# Shaping a minibinder for pyridoxamine 5'-phosphate oxidase

The target is a pyridoxamine 5'-phosphate oxidase from Pseudonocardia, or possibly one domain of it. The binding site spans strands, helices and loops, mixing hydrophobic surface with charged side chains.

Target sequence: MLVVSDLDEFVAIAHRVVWATLATVDGRNRPRSRVVHPVWERTPDGLLGRVCTRATALKRAHIAHSPYASVSYWDPAHDVAVAECAAAWDPTPERTWPVFRAHPDPVGFDPESVFEGGTAHPQAAVLELRPWRLRWARAADLAAGRGHVVVTIGPPQPNRSPSNPGSTAVEAGR

Starting minibinder, 73 residues: GGKATPEEEAAIIRYLFRLAEVAVEMDMEFPVLASAAKQLLRENGIDPEPIVARLQPYYFKVLREHDAREAQQ

Predicted starting complex, target first:
Amino acid sequence: MLVVSDLDEFVAIAHRVVWATLATVDGRNRPRSRVVHPVWERTPDGLLGRVCTRATALKRAHIAHSPYASVSYWDPAHDVAVAECAAAWDPTPERTWPVFRAHPDPVGFDPESVFEGGTAHPQAAVLELRPWRLRWARAADLAAGRGHVVVTIGPPQPNRSPSNPGSTAVEAGR
Amino acid sequence: GGKATPEEEAAIIRYLFRLAEVAVEMDMEFPVLASAAKQLLRENGIDPEPIVARLQPYYFKVLREHDAREAQQ
Repeated sequence: MLVVSDLDEFVAIAHRVVWATLATVDGRNRPRSRVVHPVWERTPDGLLGRVCTRATALKRAHIAHSPYASVSYWDPAHDVAVAECAAAWDPTPERTWPVFRAHPDPVGFDPESVFEGGTAHPQAAVLELRPWRLRWARAADLAAGRGHVVVTIGPPQPNRSPSNPGSTAVEAGR
Repeated sequence: GGKATPEEEAAIIRYLFRLAEVAVEMDMEFPVLASAAKQLLRENGIDPEPIVARLQPYYFKVLREHDAREAQQ
């Protein structure tokens, strides 16, 4: 049974570790990853993660091809957290910029610093991450003889067709 | 930790400018670099603000050069 307080444990790990590996899938179904700085919040139905990033043609192609991403946190003190997510671009990122500023350093930051020339940059974007599966373990729990946690948050988003008949993925391998 | 000596501070700053180049190559957005820089500088008793302010335009310079090279391929 999903309990609201359990999701706070995931967020606590994520915000203490701060940096995560984010994996997407390219047009040939190969994994691609990079280090990101996500900010998480509780929602009535689960969690919402937000990544302030440049929406380059390549990243847009990955998400269009496969609207999913995996987020992994690992800390040398042995805290670990993983989120398997549906991924989508925030259609109104200008309404979201305050979210990143609202958290204290090092979780929060000023989105103006992310993009050359600030948030007016044409590629300025927010990638939204909605986990359908979460896993985590806290070193303190393991030391106390408690185990890890696995949570499923509703069913995964229905598979989007990776292309309509006649559509061409723009994945160029750049 | 204690306050860095001037020599240690100079070495940390050189490291951070190299890290900016790595950040661009690894597709890491500036806040990732900035957070790492602030943490390291504060741990060594160095005011992070002026150094992060120098690091930012360098990061974008390197990013522009990187994007230009990618566009030629």

None of these binders has been made or assayed, so every structure and outcome here is a prediction.

The binder's second helix lies against target W19, and its third runs past target R54, V114 and E116. An acidic loop just before helix 2 meets target T53 and K59. Each step edits the best design so far, called the reference, and is compared with it.

## Helix 2 and the target's tryptophan

Step 1 changes S to W at position 35, where the serine rests against target W19. Predicted binding is about the same, so the reference stays. The tryptophan touches target W19 and P106, but binder K38 and R42 lose their salt bridges to target D105. Gain and loss may cancel.

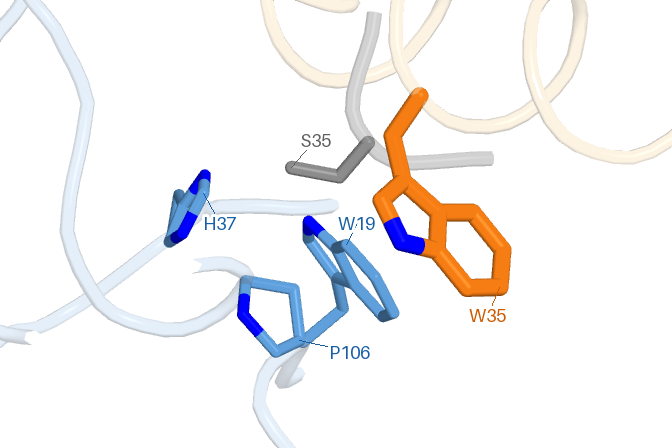
S to W at position 35 near target W19, H37 and P106, with the old side chain gray, the new one orange and target residues blue. Throughout, dashed lines are the polar contacts of just the one model drawn; the text counts only contacts that most of the models share.

Step 2 tries V to Y at position 32, whose valine sits against target W19 and V36. The complex is predicted to be about as stable, and the edit is dropped. Tyrosine keeps target W19 and trades V36 for V35, while binder E29, S35 and K38 lose contacts. The ring seems to fit at its neighbors' expense.

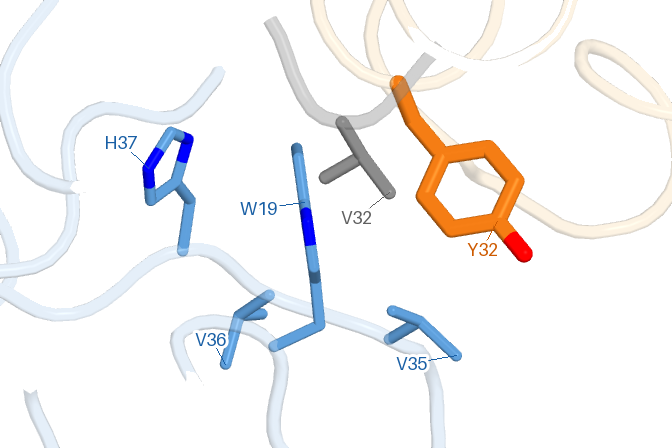
V to Y at position 32, with target W19, V35, V36 and H37.

## The acidic loop and helix 3

Step 3 is E to F at position 29. This loop glutamate touches target T53 and V114, hydrogen-bonds to T53 and the R54 backbone, and forms a salt bridge with K59. The edit is predicted to destabilize the complex. Phenylalanine reaches target H37, C52, F109 and V114, but that packing apparently cannot replace the polar bonds.

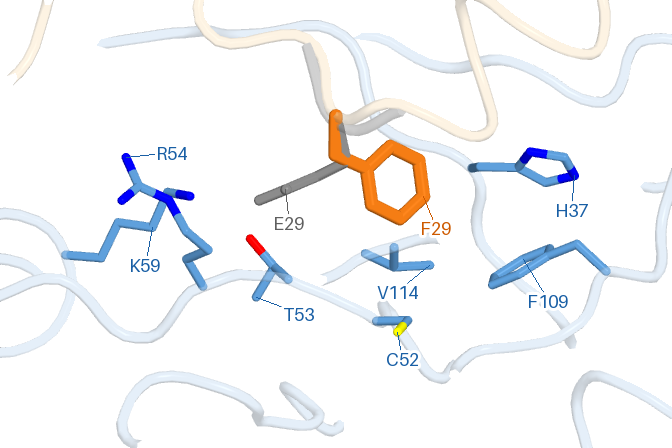
E to F at position 29, among target H37, C52, T53, R54, K59, F109 and V114.

Step 4 pairs F to R at position 60 with R to Q at position 64, both on helix 3. The phenylalanine covers target V114, F115 and E116, and the arginine forms a salt bridge with E116. Together, the edits are predicted to impair binding severely. The binder can no longer be placed reliably on the target. Lost hydrophobic packing, lost charge pairing or both could be responsible.

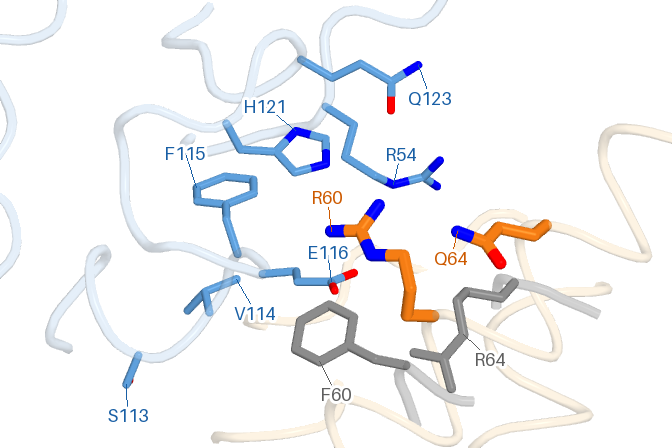
F to R at position 60 and R to Q at position 64, near target V114, F115 and E116.

In step 5, L to Y at position 63 replaces a helix 3 leucine that leans on target R54. Little change in binding is predicted, and leucine stays. Tyrosine keeps the contact and adds a hydrogen bond to the same arginine, perhaps worth little because water can supply one too.

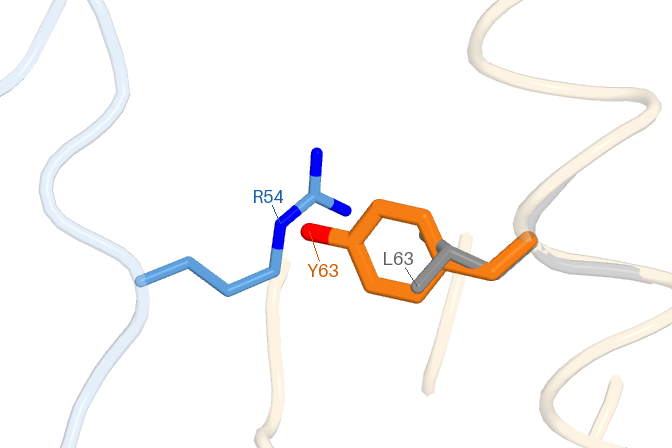
L to Y at position 63, beside target R54.

Step 6 returns to the glutamate bonded to target T53, R54 and K59, with E to R at position 29. This is predicted to destabilize the complex greatly, and no dependable bound arrangement emerges. Arginine's side chain cannot accept those hydrogen bonds, and the target's nearby positive charges probably repel it.

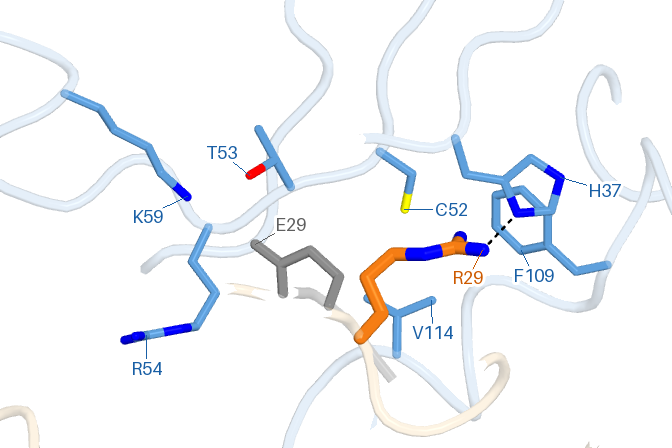
E to R at position 29, with target T53, R54, K59 and their neighbors.

Step 7 makes D to N at position 27, where the loop aspartate pairs with target K59. The swap is predicted to impair binding. Asparagine only grazes target R34, V35 and K59. Since the two side chains have similar shapes, the missing charge is the likely cause.

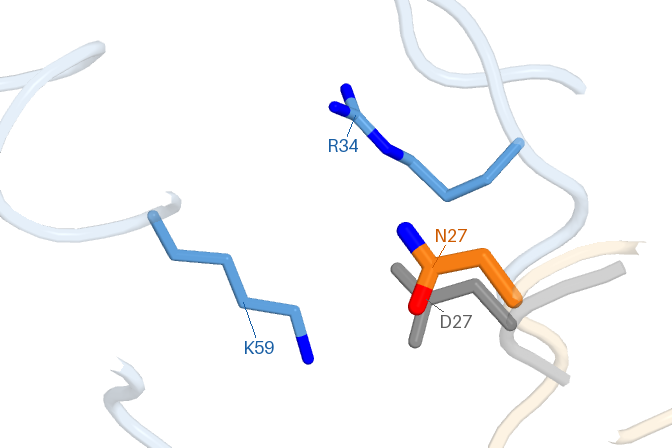
D to N at position 27, near target R34 and K59.

## Where the loop meets helix 2

Step 8, still working from the starting design, is P to H at position 31. The proline lies early in helix 2, against target F109 and V114. The edit is predicted to improve binding, and this design becomes the reference. Histidine keeps both contacts and adds target H37, which may explain the gain.

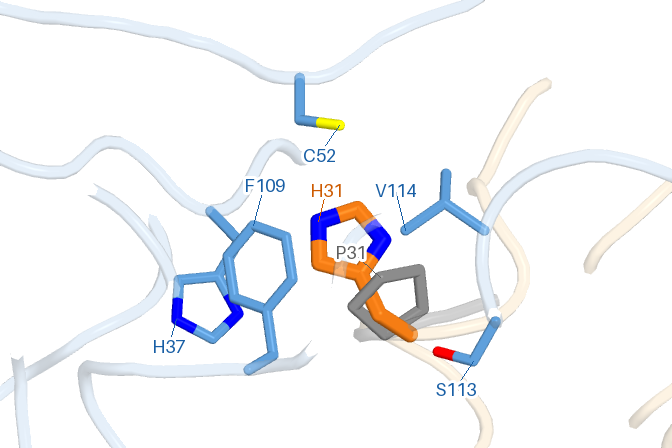
P to H at position 31, facing target H37, F109 and V114.

Step 9 combines H to M at position 31 with R to L at position 64. The histidine touches target H37, F109 and V114, while the arginine pairs with target E116. The combination is predicted to destabilize the complex. Methionine retains its partners and adds target C52, but leucine makes no lasting contact. The lost salt bridge is a plausible cause, though neither edit is tested alone.

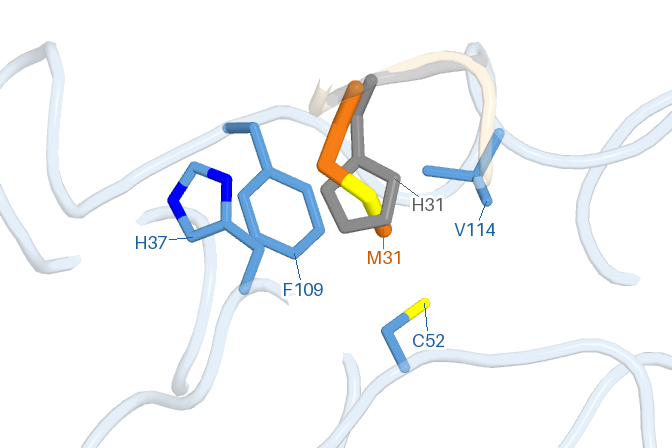
H to M at position 31, with target H37, C52, F109 and V114.

Step 10 shortens the loop side chain bonded to target T53, R54 and K59, using E to D at position 29. This is predicted to stabilize the complex and is carried forward. Aspartate keeps the hydrogen bonds to target T53 and the R54 backbone and touches V114, but gives up the K59 salt bridge. A shorter, less flexible acid may make the same hydrogen bonds at a lower entropic cost.

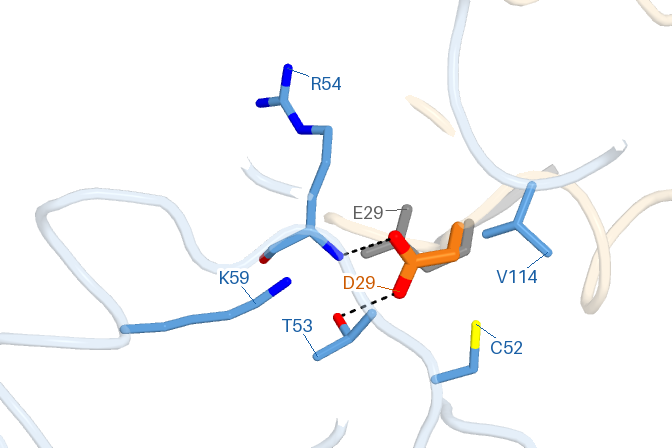
E to D at position 29, near target T53, R54, K59 and V114.

Step 11 brings H to S at position 31 and, farther along helix 2, Q to L at position 39. The histidine sits against target H37, F109 and V114, while the glutamine just brushes target W19. The pair is predicted to improve binding, and both edits enter the reference. Serine hydrogen-bonds to target H37 through its backbone and side chain and still touches F109. Leucine settles against target W19 and P106. Either the polar bonds or the hydrophobic packing could help, and their shares cannot be separated.

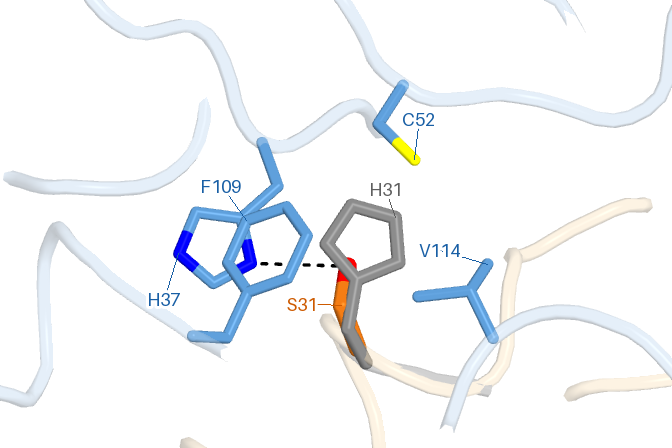
H to S at position 31, beside target H37, C52, F109 and V114.

## Across the helices and the loop

Step 12 tries E to M at position 70, a helix 3 site with no persistent target contact. Predicted binding hardly moves, and the edit is not kept. Methionine finds no partner either, probably because it lies too far away.

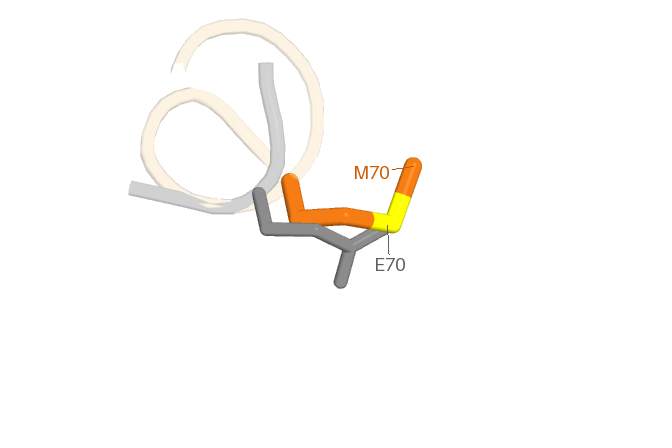
E to M at position 70, with no target residue close enough to draw.

Step 13 is M to S at position 28, where the loop methionine skims target V35. The complex is predicted to remain about as stable, so the reference holds. Serine hydrogen-bonds to the backbone of target V35, which binder V32 now touches too. These added contacts do not explain the flat result.

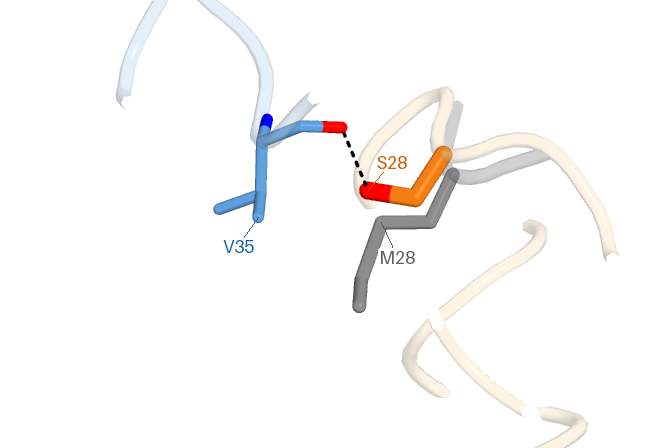
M to S at position 28, next to target V35.

In step 14, A to G at position 11 alters a helix 1 residue that has no regular contact with the target. Binding is predicted to be essentially unchanged, and alanine stays. Glycine also remains off the interface, and binder L39 loses touch with target P106, apparently at little cost.

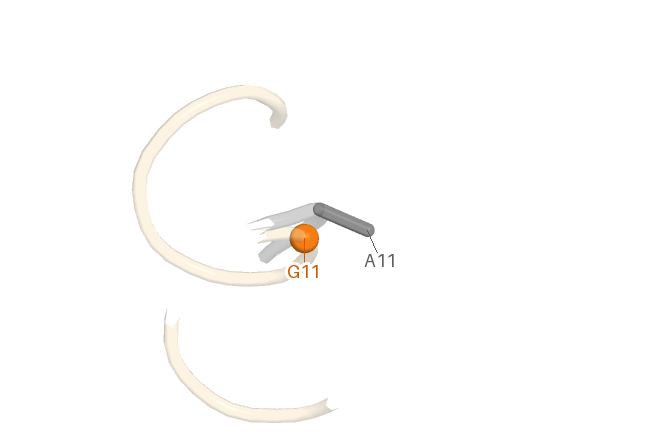
A to G at position 11, with no target residue near enough to show.

Step 15 makes D to K at position 29, replacing the aspartate bonded to target T53 and the R54 backbone. The edit is predicted to impair binding heavily, leaving no trustworthy placement of the binder. As with arginine, a positive charge probably clashes with target R54 and K59.

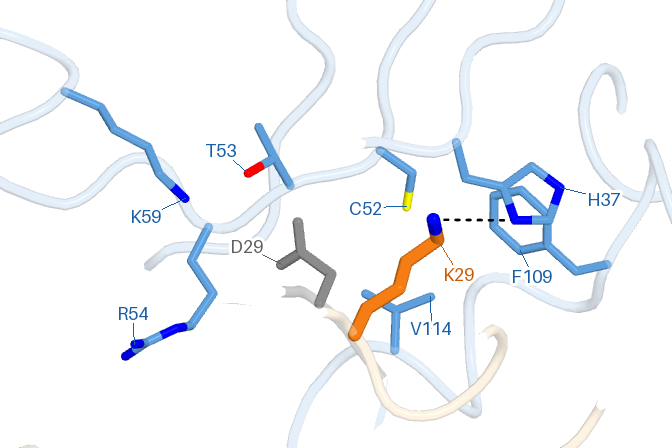
D to K at position 29, among target T53, R54, K59 and their neighbors.

Step 16 changes R to Y at position 42, where the helix 2 arginine forms a salt bridge with target D105. This is predicted to destabilize the complex. Tyrosine holds no steady contact, and although binder K38 takes over the pairing with target D105, it seems not to compensate fully.

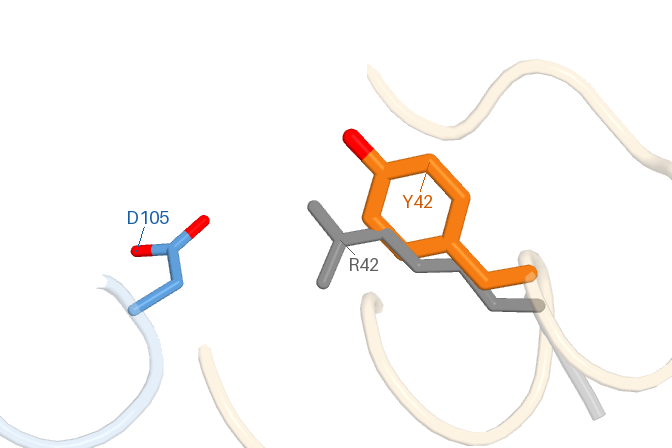
R to Y at position 42, near target D105.

## The whole interface

The best design is the reference from step 11, carrying E to D at position 29, P to S at position 31 and Q to L at position 39. Together these edits are predicted to improve binding greatly over the start, and the interface is modelled with confidence.

Final sequence: GGKATPEEEAAIIRYLFRLAEVAVEMDMDFSVLASAAKLLLRENGIDPEPIVARLQPYYFKVLREHDAREAQQ

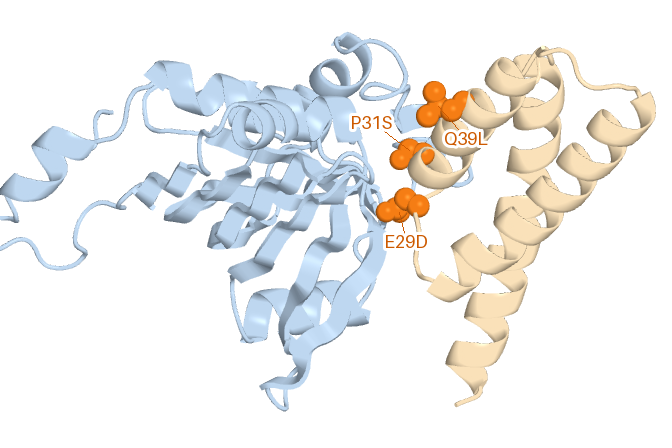
The final complex, with the target pale blue, the binder pale orange and side chains that differ from the start as orange spheres.

The predictions favor an acidic binder loop, with D27 paired to target K59 and a short acid at position 29 bonded to target T53 and the R54 backbone. They disfavor removing either charge, and especially placing a positive one at position 29.

On helix 2, they favor a small hydrogen-bonding residue at position 31, facing target H37, in combination with leucine at position 39. Binder V32, A36 and L39 give target W19 a hydrophobic surface, while binder R42 answers target D105.

On helix 3, they favor keeping aromatic F60 over target V114 and F115 and positive R64 beside target E116, though neither was edited alone. Larger rings at binder positions 32, 35 and 63 bring no clear predicted gain, nor do the edits away from the interface.